The target was a Rap1a immunity protein domain-containing protein from Vibrio: MRQVGYVVLLLASLFTTVVYAEKNMSCTDVGITASNMYLAYWKGEQIHHIVEDNLSGKSFRDKEIVHLIGGVLERLDPDIPKSELRAQRNSLKNTLKRYCLNGEFD

The starting binder was a nanobody of 122 residues: QVQLVESGGGLVQAGGSLRLSCAASGLDIQFFAGGWFRQAPGKEREFVAAISQRGITDYADSVKGRFTISRDNSKNTQYLQMNSLKPEDTAVYYCAANLYGIGRKPSGRDYWGQGTQVTVSS

A model of the two together, with the target as the first chain:
Amino acid sequence: MRQVGYVVLLLASLFTTVVYAEKNMSCTDVGITASNMYLAYWKGEQIHHIVEDNLSGKSFRDKEIVHLIGGVLERLDPDIPKSELRAQRNSLKNTLKRYCLNGEFD
Amino acid sequence: QVQLVESGGGLVQAGGSLRLSCAASGLDIQFFAGGWFRQAPGKEREFVAAISQRGITDYADSVKGRFTISRDNSKNTQYLQMNSLKPEDTAVYYCAANLYGIGRKPSGRDYWGQGTQVTVSS
């Protein structure tokens, strides 16, 4: 009786895995992802850690986008005034959303 | 919706100067590398200058010491100052922006302006 239960669970697990295929982020979600990664960077997290934390559950296309955002953060001027951080964050969000809307990740 | 618009081209005598501007809209240039390329009739588009997001510059050997690339992020505009102009500098000059960087060859991921004509007479 207990062996039948394991077989059913295994089959349901395999079927569930097939059903939950990963989807691409919307361009709004690309912007939000960039905004959240920016915040983590300025809170003191290292870029390689931020990138790895954002890879799970993403499609191949979106993992490439996460790596691109990591590169953008790495190339930022580290010495911008604290008063400009909120504006730069919003501009990054909007820039990456617009880049996506132009078909640049297709 | 993304536009790069060049201005400041024209006719100038050899030895003269011109300043090209490239105004961006629909993107924030601080996140992009910037560049200038040029194309003379019957020739391939060739690299002139690049500036990284952190302000590191690179120049073609033929213009080094005469041309200066710069940018003003507050105006969302990049510039090419061209001094000691020669007839060989005659070309259409194109502004470029690229999120990944500007190399010595055009990339399929470059954004481009429409170009501005520079003509240097003898």

The site was a mostly helical surface of the target, with nonpolar residues such as Leu68, Val72 and Leu92 lying among polar ones such as Arg75, Gln88 and Ser91. The nanobody met it with all three CDR loops. Residues are numbered sequentially along each chain, not by an antibody scheme. Every structure and outcome here was computed, and none was measured in an assay. Each mutant was built on the best design so far, the working design, and compared with it.

The first mutant put isoleucine in place of Gln30 in the binder's CDR1, which seemed to leave predicted affinity lower. The glutamine had hydrogen-bonded to the target's Gln88, whereas isoleucine could only rest against it. The binder's Gln53 gained a hydrogen bond to the target's Arg75, apparently too little to compensate.

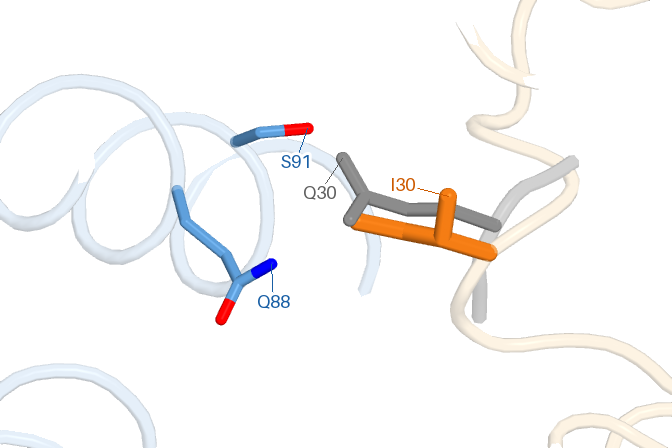
Isoleucine in place of Gln30 beside the target's Gln88 and Ser91, with the old side chain gray, the new one orange and target residues blue. Throughout, dashed lines are the polar contacts of just the one model drawn; only those that persist from model to model count as bonds in the text.

In our computational screen, histidine in place of Asp28, also in CDR1, was predicted to weaken binding greatly. Both side chains hydrogen-bonded to the target's Ser91, so the mere presence of a bond did not explain it. Aspartate's compact shape or negative charge may have suited that hydroxyl better than a ring did.

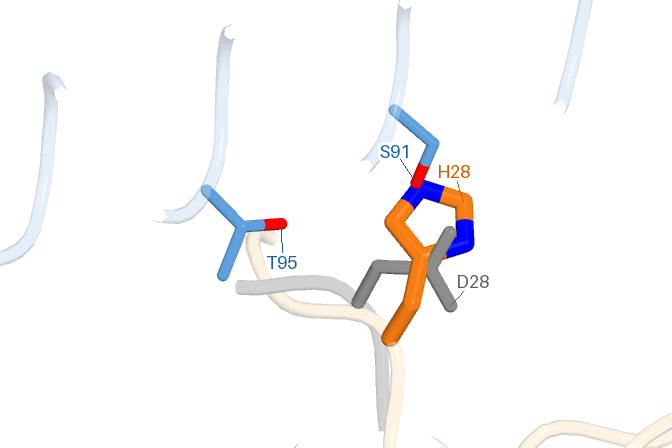
Histidine in place of Asp28, with the target's Ser91 and Thr95.

The binder was next given tryptophan in place of Arg54 in CDR2, and what followed was a severe impairment of predicted binding. Arginine had donated hydrogen bonds to the target's backbone at Glu74, Arg75 and Leu76. A rigid indole probably could not stand in for it, though the mutant's placement was too uncertain to read contacts from.

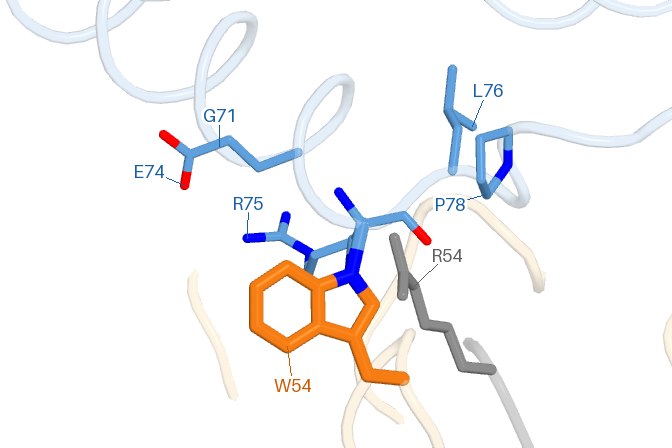
Tryptophan in place of Arg54, with the target's Glu74, Arg75, Leu76 and Pro78.

Leucine in place of Gly34, at the end of CDR1, appeared to raise predicted affinity. Neither residue made lasting contact with the target, so the interface offered no direct explanation. Leucine may have filled space within the nanobody and steadied its loops. This mutant became the working design.

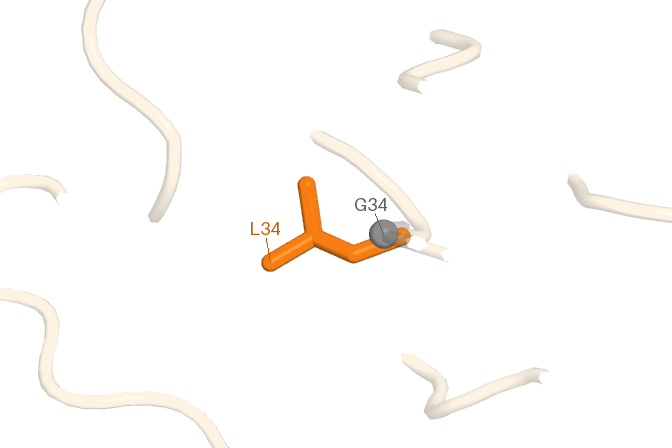
Leucine in place of Gly34, with no target residue near enough to draw.

On this new background, isoleucine in place of Gln30 was predicted to weaken binding sharply. The hydrogen bond to the target's Gln88 again gave way to simple contact. In CDR3, the binder's Tyr100 also lost touch with the target's Tyr99, and Tyr111 lost its hydrogen bond to the target's Glu104.

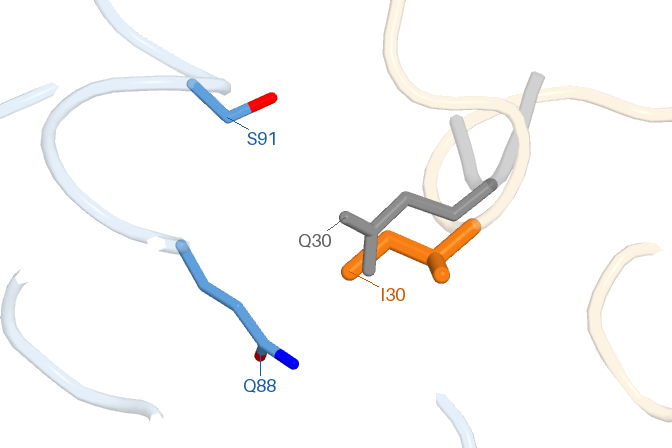
Isoleucine in place of Gln30, with the target's Gln88 and Ser91.

Another mutant combined isoleucine in place of Gln30 with leucine in place of Tyr100, and modelled binding was impaired. Ile30 touched the target's Ile80 and Gln88 but made no hydrogen bond. Leu100 kept the tyrosine's contact with the target's Leu68, gave up Tyr99, and bonded through its backbone to Arg75. The setback was milder than with Ile30 alone, hinting that leucine had offset some of it.

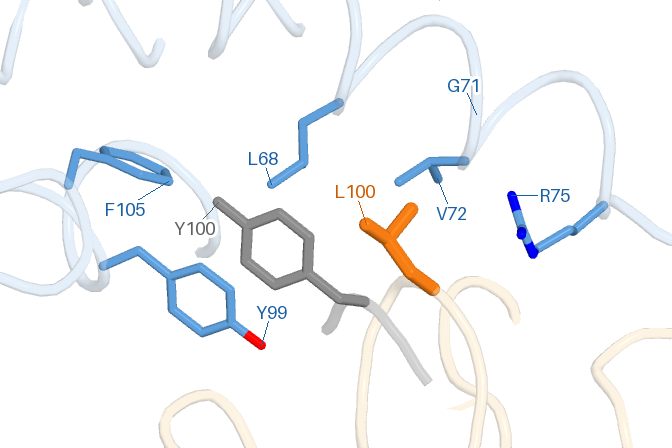
Leucine in place of Tyr100, with target residues including Leu68, Arg75 and Tyr99.

Serine in place of Ile56 in CDR2 seemed to leave predicted affinity where it was. Neither side chain engaged the target consistently, which fitted the indifference to size and polarity. The working design stayed unchanged.

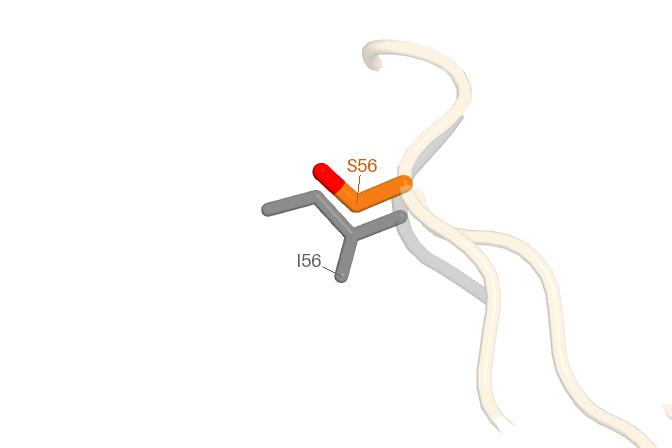
Serine in place of Ile56, with no target residue near enough to draw.

In the screen, serine in place of Ile56 together with leucine in place of Tyr100 was predicted to strengthen binding. Ser56 remained out of contact. Where tyrosine had touched the target's Leu68 and Tyr99, leucine settled against Leu68, Gly71 and Arg75. Its backbone hydrogen-bonded to Arg75, while the binder's Leu99 lost the equivalent bond.

Since serine alone had been neutral, leucine was the likelier cause. A glycine leaves a shallow hollow on a helix, which a compact aliphatic side chain may fit better than a long phenol. Both mutations entered the working design.

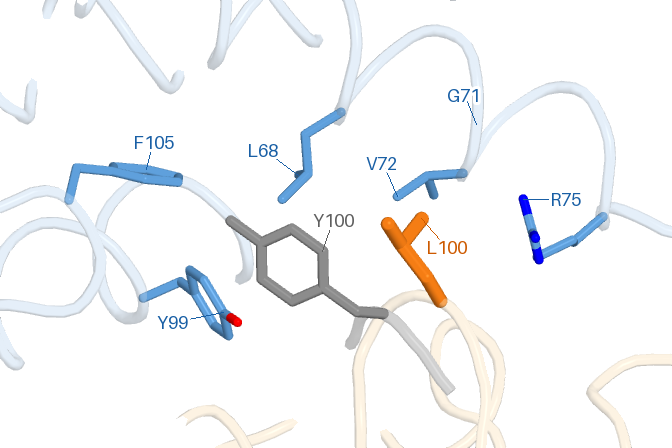
Leucine in place of Tyr100, with target residues including Leu68, Gly71 and Arg75.

The binder then received isoleucine in place of Gln30 and asparagine in place of Asp110 in CDR3, and predicted binding fell steeply. Position 110 had no stable target contact before or after, while Ile30 once more forfeited the hydrogen bond to the target's Gln88. That loss matched the earlier mutants, though the asparagine's share could not be separated.

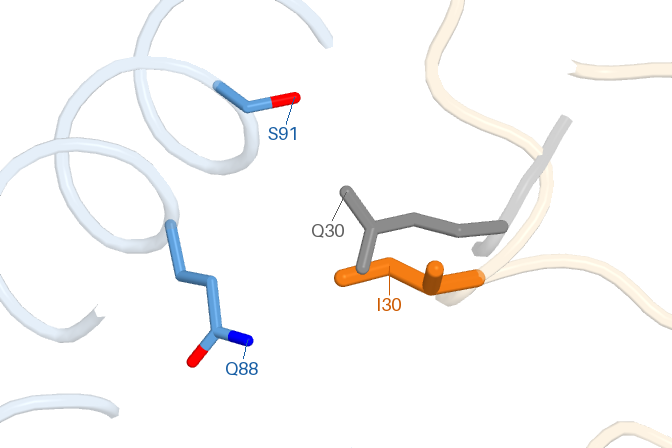
Isoleucine in place of Gln30, with the target's Gln88 and Ser91.

Glutamate in place of Lys105 in CDR3 appeared to leave predicted affinity about the same. The charge was reversed, but neither residue had a regular partner on the target to attract or repel. The mutation was not kept.

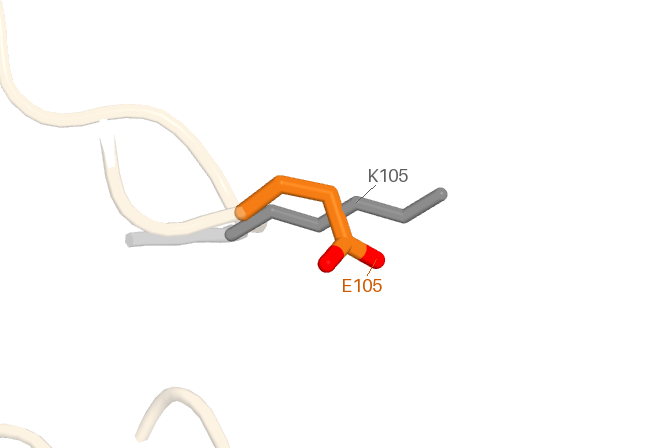
Glutamate in place of Lys105, with no target residue near enough to draw.

Glycine in place of Asp28 was predicted to weaken binding greatly. Only the backbone now bonded to the target's Ser91. Nearby, the binder's Gln30 lost its bond to the target's Gln88, and Phe31 parted from the target's Thr95. Taken with the histidine result, this suggested that aspartate helped hold CDR1 in register.

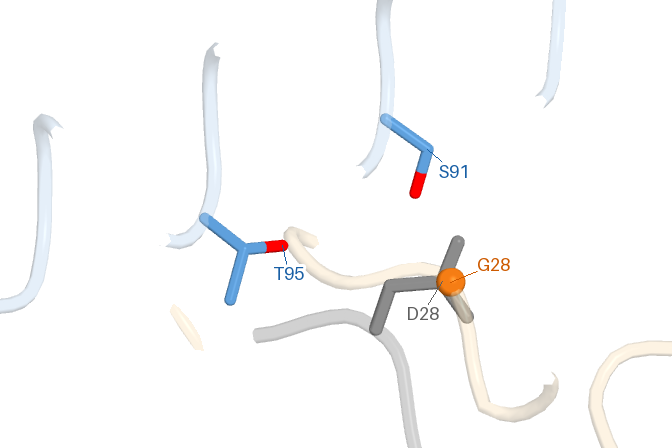
Glycine in place of Asp28, with the target's Ser91 and Thr95.

The next change was arginine in place of Gln53 in CDR2, and a large impairment of modelled binding followed. Glutamine had lain against the target's Arg75, and the mutant could not be placed reliably. Bringing one positive charge up against another was a plausible cause.

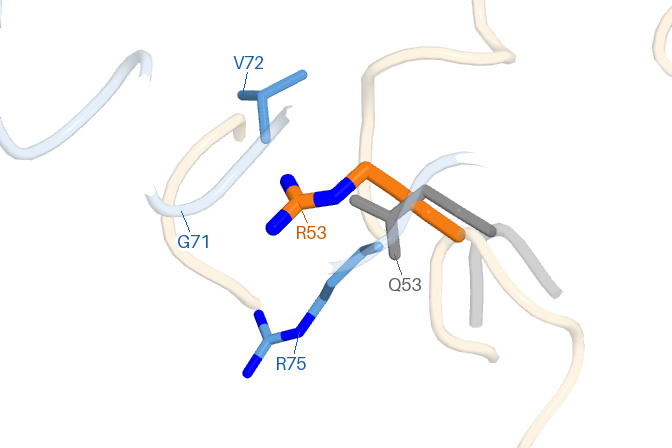
Arginine in place of Gln53, with the target's Gly71, Val72 and Arg75.

Serine in place of Gly101 in CDR3 seemed to leave predicted affinity much higher. Neither residue held a contact with the target, and the visible changes lay elsewhere. The binder's framework residue Val2 now met the target's Arg98 and Asn102, and its Leu27 met the target's Tyr99, although Arg54 lost its bond to the backbone of Glu74. Serine is less flexible than glycine and may have favored a loop shape that seated the nanobody more fully. It joined the working design.

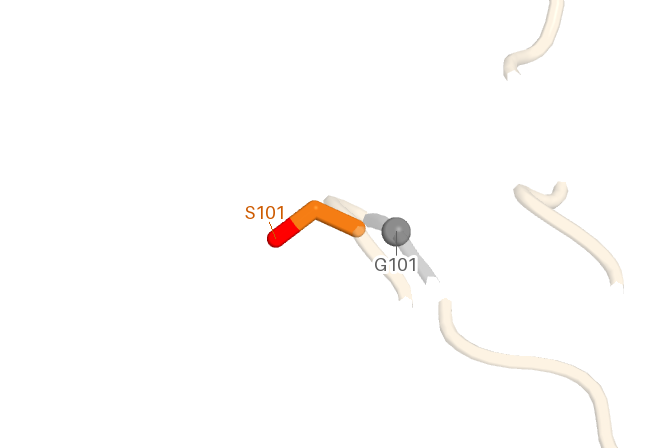
Serine in place of Gly101, with no target residue near enough to draw.

In our screen, tyrosine in place of Arg54 was predicted to weaken binding severely. Arginine had bonded to the target's backbone at Arg75 and Leu76. Tyrosine bonded at Glu74 and Leu76 and lay along Arg75 through Pro78, but the target contacts of the binder's Val2 and Leu27 disappeared. With both aromatics faring badly, a flexible, positive donor probably suited these backbone carbonyls better.

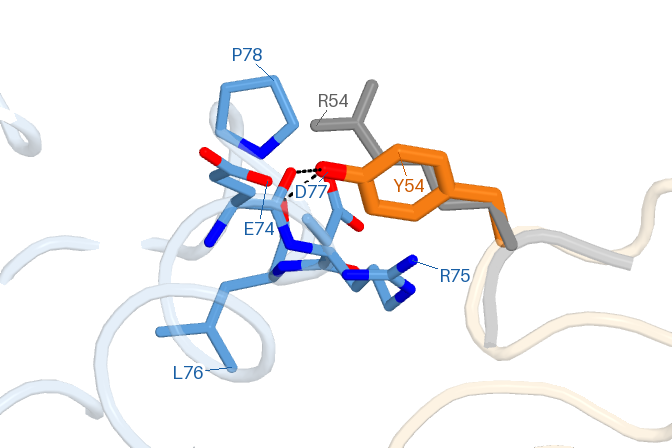
Tyrosine in place of Arg54, with the target's Glu74 through Pro78.

With serine in place of Phe32 in CDR1, modelled binding was impaired. The ring had covered the target's Thr95 and Tyr99, whereas serine only grazed Tyr99. The binder's Leu99 also drew away from the target's Leu96 and Phe105, suggesting that the phenylalanine supported a wider hydrophobic cluster.

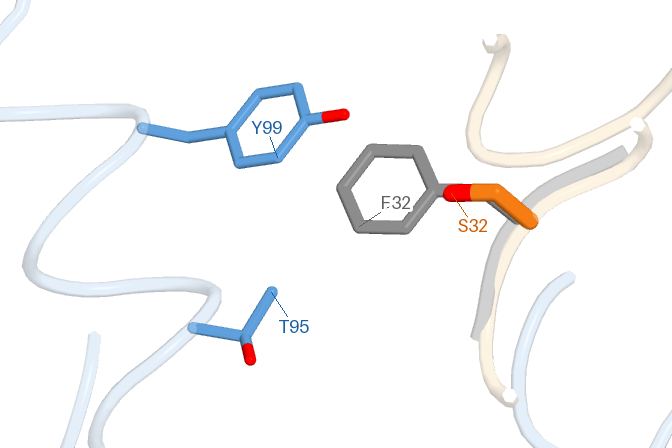
Serine in place of Phe32, with the target's Thr95 and Tyr99.

Tyrosine in place of Phe31 in CDR1, paired with aspartate in place of Arg109 in CDR3, appeared to leave predicted affinity far lower. Phe31 had nestled among the target's Val72, Leu76, Gln88, Ser91, Leu92 and Thr95. Tyrosine added hydrogen bonds there but lost Val72. Arg109 had formed a salt bridge with the target's Glu64 and touched Leu68, and aspartate did neither. A hydroxyl in a largely greasy pocket, the broken salt bridge, or both could have been responsible.

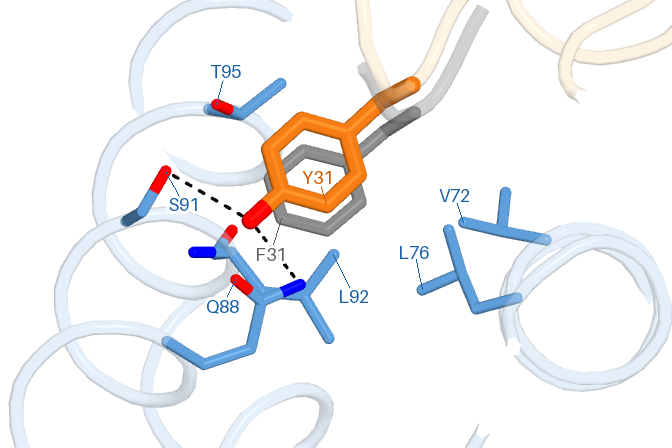
Tyrosine in place of Phe31, with target residues including Val72, Leu76, Gln88, Ser91 and Leu92.

Arginine in place of Gly26 in CDR1 was predicted to weaken binding. Glycine had only brushed the target's Arg98. Arginine made fuller contact and a backbone hydrogen bond, but set like charges close together. Repulsion may explain why the binder's Val2 slipped off the target's Asn102, and its Leu27 off Tyr99.

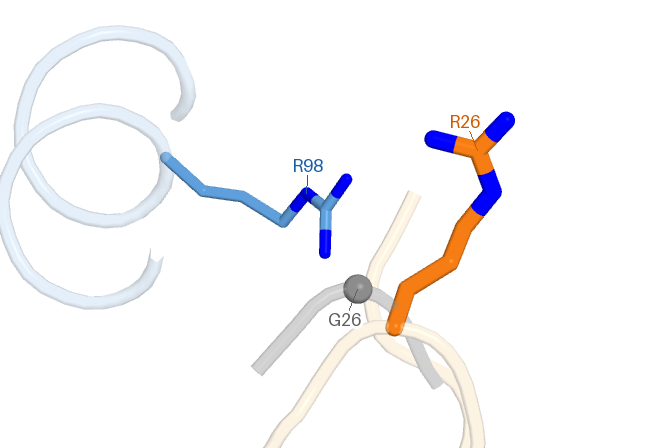
Arginine in place of Gly26, with the target's Arg98.

The binder was then given arginine in place of Gln53 and phenylalanine in place of Leu100, and predicted binding was badly impaired. Both original residues had touched the target's Arg75, and no dependable arrangement emerged for the mutant. Arg53 had done the same on its own, so this said little about phenylalanine.

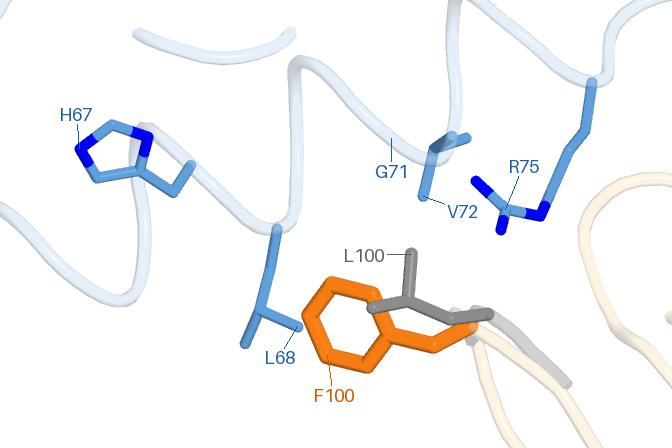
Phenylalanine in place of Leu100, laid onto the earlier design's pose, with target residues including Leu68, Gly71 and Arg75.

Aspartate in place of Tyr111 in CDR3 seemed to leave predicted affinity much lower. Tyrosine had rested on the target's Tyr99 and Glu104 and hydrogen-bonded to Asn102. Aspartate bonded to Tyr99 instead and brought its negative charge close to Glu104. Both the missing ring and the repulsion probably contributed.

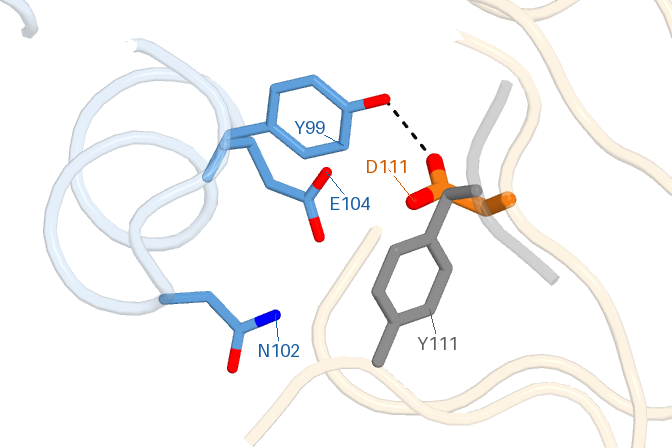
Aspartate in place of Tyr111, with the target's Tyr99, Asn102 and Glu104.

The best design overall carried leucine in place of Gly34, serine in place of Ile56, leucine in place of Tyr100 and serine in place of Gly101. It was predicted to bind far better than the start, with a confidently modelled interface.

Its sequence was: QVQLVESGGGLVQAGGSLRLSCAASGLDIQFFALGWFRQAPGKEREFVAAISQRGSTDYADSVKGRFTISRDNSKNTQYLQMNSLKPEDTAVYYCAANLLSIGRKPSGRDYWGQGTQVTVSS

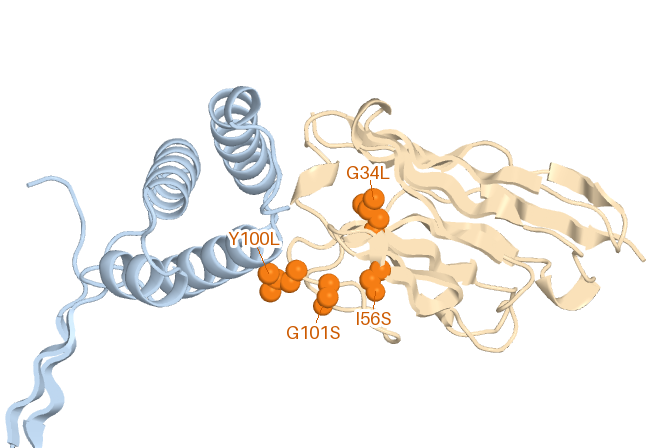
The final complex, with the target pale blue, the binder pale orange and the side chains that differ from the start as orange spheres.

For this target, the predictions favored a hydrophobic center on the binder. Phe31 sat by the target's Leu76 and Leu92, Phe32 covered Thr95 and Tyr99, Leu99 reached Val72, Leu96 and Phe105, and a compact Leu100 lay over Leu68 and Gly71. Around that center they favored specific polar partners: Asp28 for the target's Ser91, Gln30 for Gln88, a neutral Gln53 beside Arg75, Arg54 for the backbone at Arg75 and Leu76, and Tyr111 for Tyr99, Asn102 and Glu104. Arg109 paired with the target's Glu64, though it was never tested alone.

Away from the interface, the predictions preferred leucine at binder position 34 and serine at 101 over glycine, and tolerated the changes tried at 56 and 105. They argued against positive charge facing the target's Arg75 or Arg98, negative charge beside its Glu104, aromatics at binder position 54, a small polar residue at 32, and trading the hydrogen bond at 30 for a nonpolar contact.